# Engineering a minibinder for a sterol-binding protein

The target is a sterol-binding protein from Actinomycetes, or possibly one domain of it. Its binding site combines hydrophobic helical surfaces with polar and positively charged loops.

Target sequence: MVLDLSTVDFGGMTPEEFARMVKQASKGELEAAMRGPHRRAVLDEVFGRMSSRLRAERAGTLSAVIRWTITGEPADEYEQVIDSGTCTVGVPTGAAPRLSISTDPVSFLKLVSGNASGPALFMTRKLKLAGDLALGAGLTSYFDIPKA

Starting binder sequence: SRRELRRYARVIKKLAKFMPREIRKELRRIAKIGSAEEVERELEELGNRIPNSMILNLFKMVDEVFEEIDKD

Predicted starting complex, target first:
């Protein structure tokens, strides 16, 4: 049996519940789920929740446009805008990003759920950064990331 | 794959000389592992121990090495 994301309510799931689900799933289960018909809905939900996870006191006066590419056939792109303690995510608008991030969907789910570290993902090239590397290095520190 | 192992080994060896001794020893051990999957597992465990103050330097070094590899 593969993980069936059609029955999972990510919007109602606590960050800790999400982290446990990602931790318990095998890589193959996560890959199969993100090849399935619910991939975009899962990505939309995870990115949509980022605004509630930003710690304004950590982000300070940061102002940046960040482009995320989640690889796939096709890839999905998101534009993350951080501006003085607010974070919004939507479809790309053509704005030039200060940082571009590319990653596969499994690595993405693990990163945002505290099940993989940015350094490890970057060393294995599962997380690719272009542009402002200092922004990239500090990015996860601005957010509440659950611990599985 | 052999190409992934070679890339990991090059990145890890370059990074090791900038890390504290304990992490450097681990990186050098990991560089000798003959399975890309095992290297990835070991790097994840080690990544959780990388000090925040070193992450930017690590990213710069990793980026530089991969740029060199991609040009070849």
């Amino acid at each position: 049996m593969v993980l069936d994301l059609s029955t999972v309510d990510f919007g109602g799931m606590t960050p800790e519940e999400f982290a446990r689900m990602v931790k318990q799933a095998s890589k193959g289960e996560l890959e199969a789920a993100m090849r399935g018909p619910h991939r975009r809905a899962v990505l939309d939900e995870v990115f949509g929740r980022m605004s509630s996870r930003l710690r304004a006191e950590r982000a300070g006066t940061l102002s940046a446009v960040i482009r995320w590419t989640i690889t796939g056939e096709p890839a999905d792109e998101y534009e993350q805008v951080i501006d003085s303690g607010t974070c919004t995510v939507g479809v790309p608008t053509g704005a030039a990003p200060r940082l571009s991030i590319s990653t596969d969907p499994v690595s993405f789910l693990k990163l945002v759920s505290g099940n993989a570290s940015g350094p490890a993902l970057f060393m294995t090239r599962k997380l690719k950064l272009a542009g402002d590397l200092a922004l990239g290095a500090g990015l996860t520190s601005y957010f509440d990331i659950p611990k599985a | 794959s052999r190409r992934e192992l070679r890339r990991y080994a090059r990145v890890i060896k370059k990074l090791a000389k900038f890390m504290p001794r304990e992490i450097r020893k681990e990186l050098r051990r990991i560089a000798k592992i003959g399975s890309a999957e095992e290297v990835e597992r070991e790097l994840e465990e080690l990544g959780n121990r990388i000090p925040n103050s070193m992450i930017l330097n690590l990213f710069k070094m990793v980026d530089e090495v991969f740029e060199e590899i991609d040009k070849d």

The helical binder has 72 residues, so every residue numbered above 100 belongs to the target. All structures and binding changes here are computed predictions, not measurements. Each variant is compared with the working design, the best so far.

## Glutamate in place of Tyr8

Tyr8, in the binder's first helix, rests against the target's Thr124. Glutamate here is predicted to be damaging. It only grazes Thr124, suggesting that the ring supplies useful contact surface.

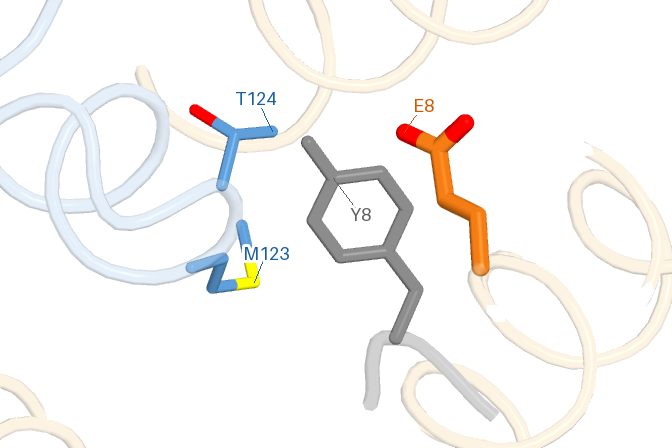
Glutamate (new, orange) in place of Tyr8 (old, gray), with target Met123 and Thr124 (blue). Dashes in these pictures mark polar contacts in a single prediction; the text follows the consensus of the predictions, so the two can differ.

## Arginine in place of Phe66

In helix 4, arginine replaces a ring lying against Met123 and Arg125. The calculation favors this mutation, and it enters the working design.

Arg66 itself hardly reaches Arg125, so the benefit may be indirect. Binder Val11 meets Met123, Leu43 shifts from Met123 to Thr124, Glu44 forms a salt bridge with Lys126, and Arg7 no longer sits near the like-charged Arg125.

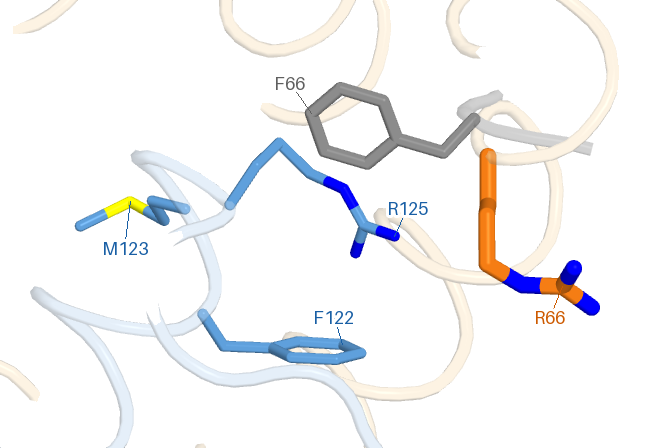
Arginine in place of Phe66, with target Phe122, Met123 and Arg125.

## Phenylalanine in place of Asn48

Asn48, in helix 3, hydrogen-bonds to Ser117 in a target loop. Phenylalanine is predicted to be advantageous and is carried forward with Arg66. Its ring lies along Asn115, Ala116 and Ser117, and this broad contact probably outweighs a hydrogen bond for which water can compete.

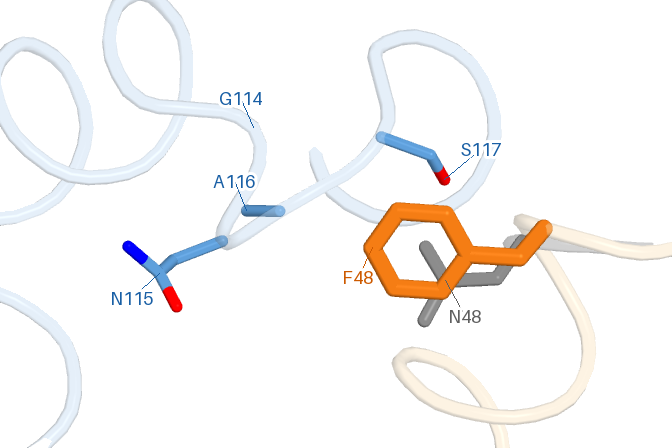
Phenylalanine in place of Asn48, with target Gly114 through Ser117.

## Glutamine in place of Tyr8, asparagine in place of Phe48

Amides replace two rings, Tyr8 on Thr124 and Phe48 on the Asn115 to Ser117 stretch. The pair is strongly disfavored by the calculation. Gln8 merely brushes Met123, and Asn48 scarcely meets Ser117. Both losses of aromatic packing plausibly contribute.

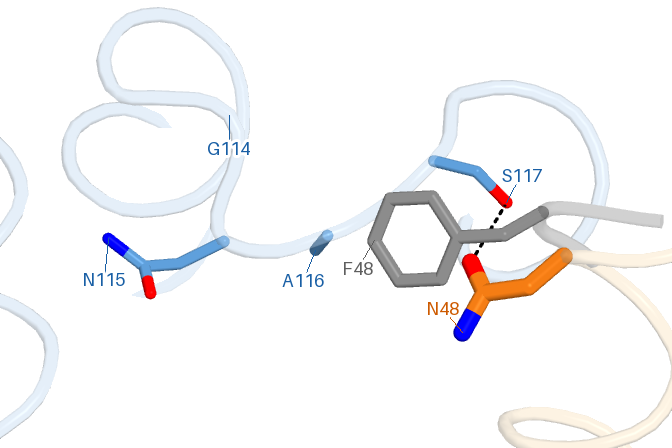
Asparagine in place of Phe48, with target Gly114 through Ser117.

## Histidine in place of Phe59

Phe59, in helix 4, sits among the hydrophobic Phe122, Leu129 and Ala137. Histidine is predicted to be severely damaging. It contacts Phe122 and Leu133 and hydrogen-bonds to the Leu129 backbone, but burying a polar ring likely costs more than that bond returns.

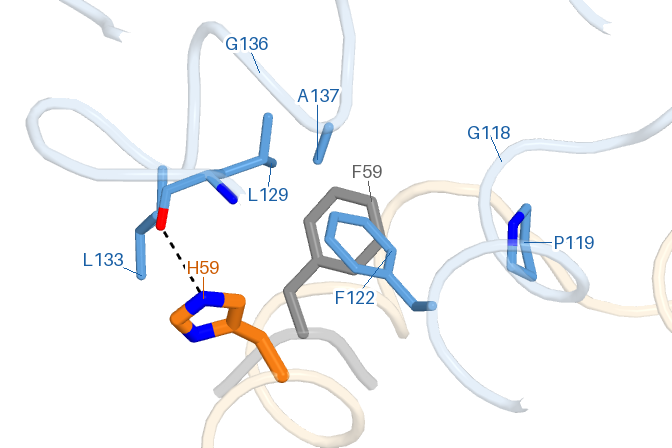
Histidine in place of Phe59, with target residues including Phe122, Leu129, Leu133 and Ala137.

## Tyrosine in place of Leu43, leucine in place of Gly47

Both mutations enlarge helix 3 residues. Leu43 contacts Met123 and Thr124, while Gly47 lightly touches Ser117, Pro119 and Ala120. The calculation strongly disfavors the variant and cannot place it reliably on the target. Crowding is a plausible cause, though neither mutation can be singled out.

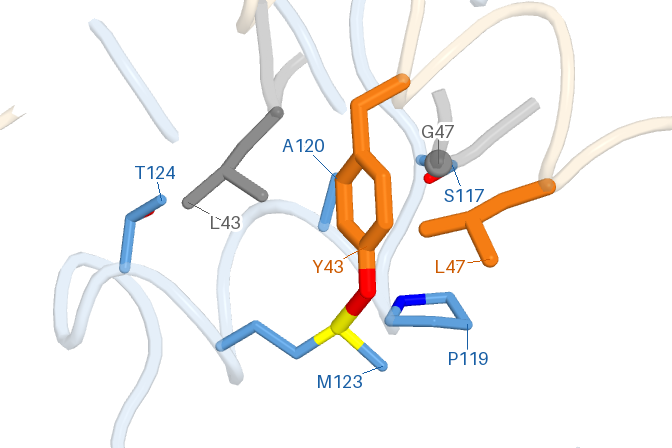
Tyrosine and leucine in place of Leu43 and Gly47, with target Ser117, Pro119, Ala120, Met123 and Thr124.

## Glycine in place of Phe48, isoleucine in place of Val62

This variant removes the ring covering Asn115 to Ser117 and enlarges Val62, which meets Phe122 from helix 4. The predicted damage is large. Ile62 reaches Met123 as well as Phe122, but Gly48 only skims Ser117, and the Glu44 salt bridge disappears. Uncovering the loop is a likely cause, although the isoleucine's effect is not isolated.

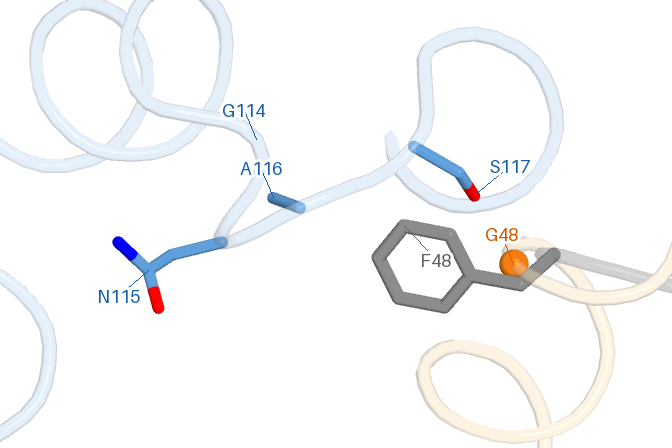
Glycine in place of Phe48, with target Gly114 through Ser117.

## Aspartate in place of both Leu15 and Lys60

Leu15, in helix 1, leans on Met123, while Lys60, in helix 4, has marginal contact with Leu133. Two aspartates here are predicted to be highly damaging. No dependable bound structure emerges, so the new contacts are unknown. A charge at position 15 could disrupt hydrophobic packing, but either mutation may contribute.

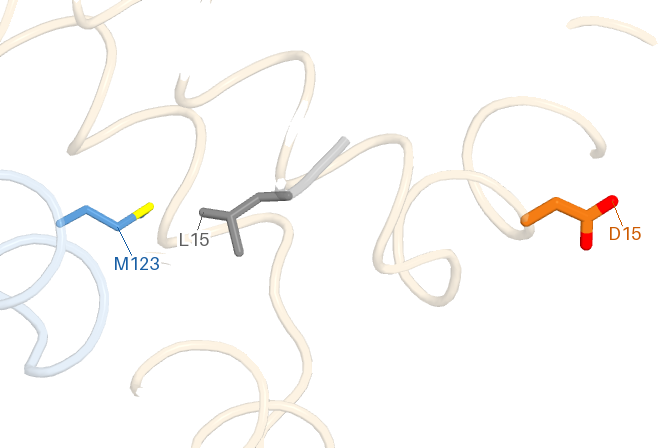
Aspartate in place of Leu15, overlaid on the working design's pose beside target Met123.

## Isoleucine in place of Lys60, tryptophan in place of Arg66

Lys60 grazes Leu133. Arg66 by now hydrogen-bonds to the Phe122 backbone and lies against Arg125, another positive residue. Introducing isoleucine and tryptophan is favored by the calculation, and both join the working design.

Ile60 still only grazes Leu133. Trp66 rests on Arg125 and hydrogen-bonds to the Met123 backbone, while binder Asp70 gains a salt bridge to Arg125 and Glu44 loses its bridge to Lys126. Trading charge repulsion for a ring that donates a hydrogen bond plausibly helps, but the credit belongs to the pair.

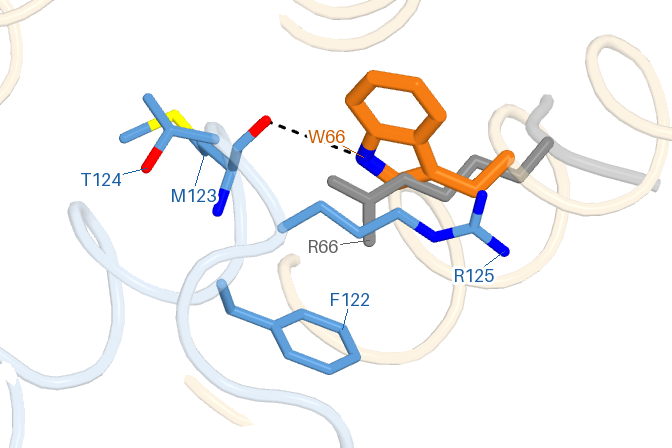
Tryptophan in place of Arg66, with target Phe122 through Arg125.

## Methionine in place of Leu56

Leu56, in helix 4, contacts Leu133 and Ala134. Methionine is predicted to be tolerated but brings no clear gain, so leucine stays. Met56 retains only Ala134, which suggests some latitude in hydrophobic packing here.

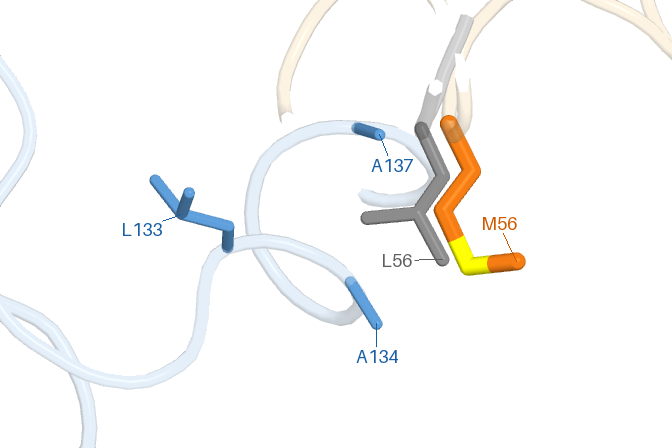
Methionine in place of Leu56, with target Leu133, Ala134 and Ala137.

## Glutamate in place of Phe59

Phe59 now nestles among Gly118, Phe122, Leu129, Gly136 and Ala137. The calculation disfavors glutamate here. It keeps Phe122, Leu129 and Ala137 and hydrogen-bonds to the Ala137 backbone, but loses both glycines. As with histidine, a new bond apparently fails to repay burial of a polar group.

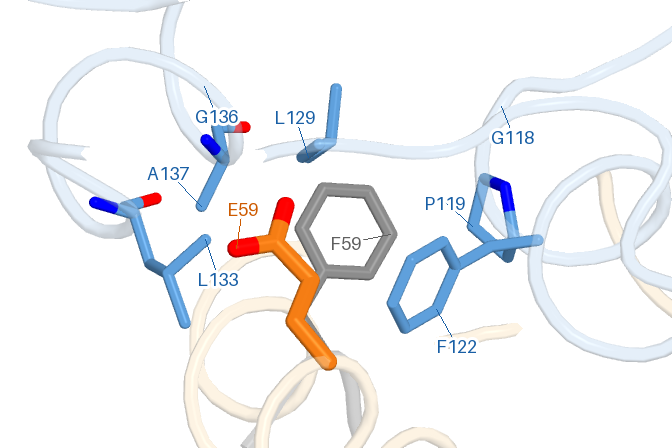
Glutamate in place of Phe59, with target residues including Gly118, Phe122, Leu129, Gly136 and Ala137.

## Asparagine in place of Glu44, threonine in place of Ile55

Glu44, in helix 3, loosely borders Lys110, Asn115 to Ser117, and Ala120. Ile55, in helix 4, contacts Pro119 and Ala137. Together the mutations are predicted to be neutral and are not kept. Asn44 touches Ala116 and hydrogen-bonds to the Asn115 and Ser117 backbones, while Thr55 holds only Ala137. Gained bonds and lost packing may cancel.

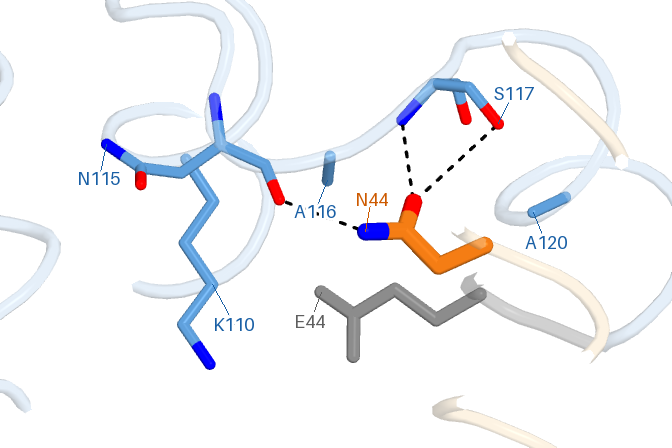
Asparagine in place of Glu44, with target Lys110, Asn115 through Ser117, and Ala120.

## Lysine in place of Glu40, isoleucine in place of Phe48

In helix 3, Glu40 forms a salt bridge with Lys126, and Phe48 spans Gly114 to Ser117. This double mutation is heavily disfavored by the calculation. Lys40 makes only slight contact with Thr124, as does Ile48 with Ser117. The lost charge pair and reduced loop coverage may both matter.

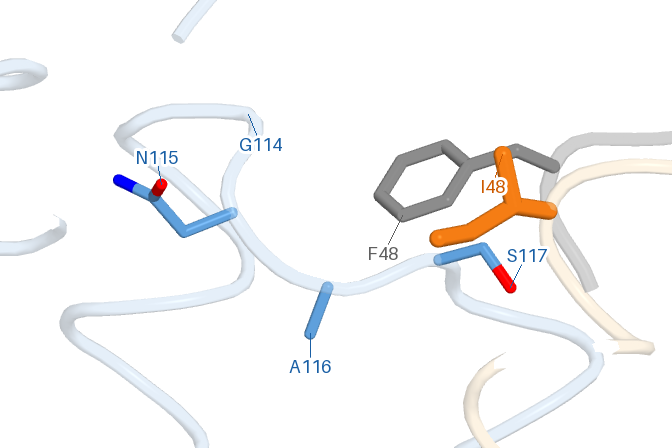
Isoleucine in place of Phe48, with target Gly114 through Ser117.

## Phenylalanine in place of Val62

Val62 fits against Phe122 and Met123. Phenylalanine is predicted to be very damaging. The ring keeps both contacts and adds Arg125, yet binder Val11 and Leu15 lose Met123. Its bulk probably displaces these helix 1 neighbors from the target.

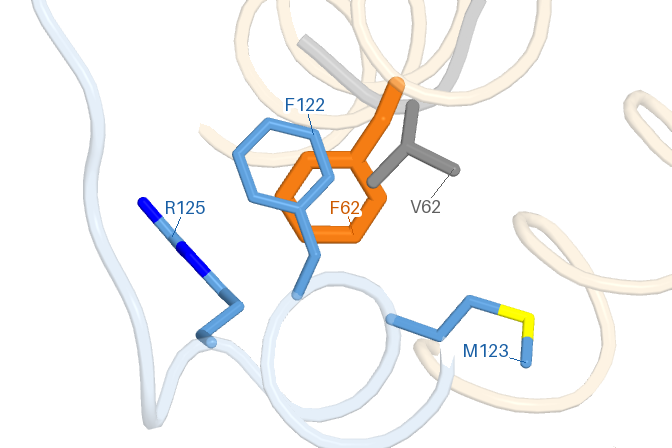
Phenylalanine in place of Val62, with target Phe122, Met123 and Arg125.

## Lysine in place of Tyr8

Lysine replaces the tyrosine that still rests on Thr124. The calculation disfavors the change. Lys8 finds no lasting target partner, and binder Arg7 again lies near Arg125. Since either charge at position 8 fares worse, the missing ring is the likely common cause.

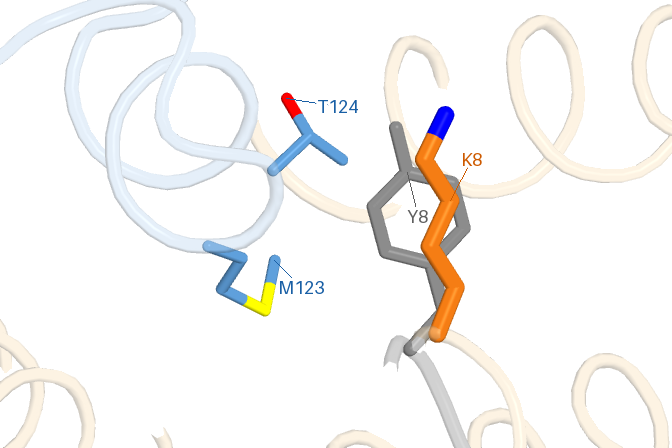
Lysine in place of Tyr8, with target Met123 and Thr124.

## Phenylalanine in place of Leu58

Leu58, in helix 4, sits against Pro119 and Met123. Severe damage is predicted with phenylalanine. The bound arrangement is too uncertain for contacts to explain why, though the ring may be too large for this space.

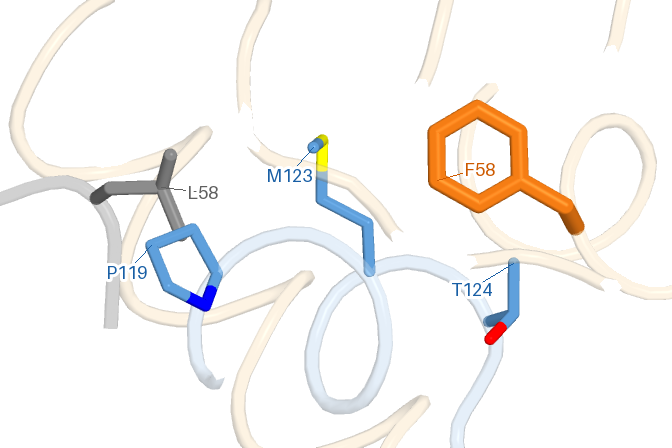
Phenylalanine in place of Leu58, overlaid on the working design's pose with target Pro119, Met123 and Thr124.

## Phe48, Ile60 and Trp66 together

The best design carries phenylalanine in place of Asn48, isoleucine in place of Lys60 and tryptophan in place of Phe66. The calculation strongly favors it over the start and models its interface with confidence.

Final binder sequence: SRRELRRYARVIKKLAKFMPREIRKELRRIAKIGSAEEVERELEELGFRIPNSMILNLFIMVDEVWEEIDKD

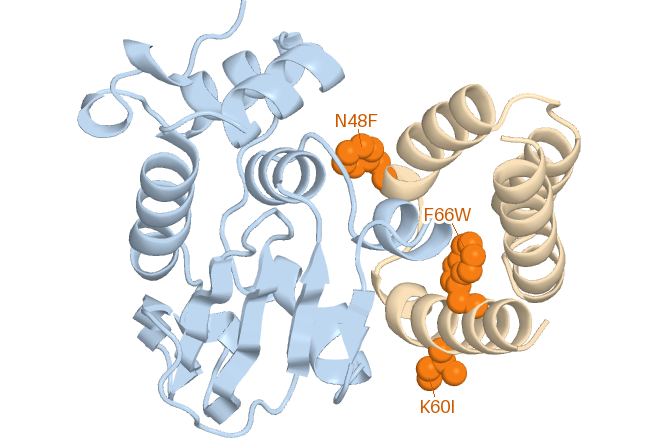
The final complex, with the target pale blue, the binder pale orange and the changed side chains as orange spheres.

## What this target wants from a binder

The predictions favor a closely fitted hydrophobic center, with binder Phe59 among the target's Phe122, Leu129 and Ala137, and binder Val11, Leu15, Leu43, Leu58 and Val62 around Met123. Aromatic side chains suit the flanking loops: Phe48 along Gly114 to Ser117, Tyr8 on Thr124, and Trp66, tested only alongside Ile60, on Arg125. The acidic Glu40 and Asp70 complement the target's Lys126 and Arg125.

The calculation argues against polar replacements at position 59, even those that form hydrogen bonds, and against removing the rings at 8 and 48 or adding rings at 58 and 62. Paired mutations also suggest, less certainly, avoiding bulk at 43 and 47, aspartate at 15 and 60, and positive charge at 40.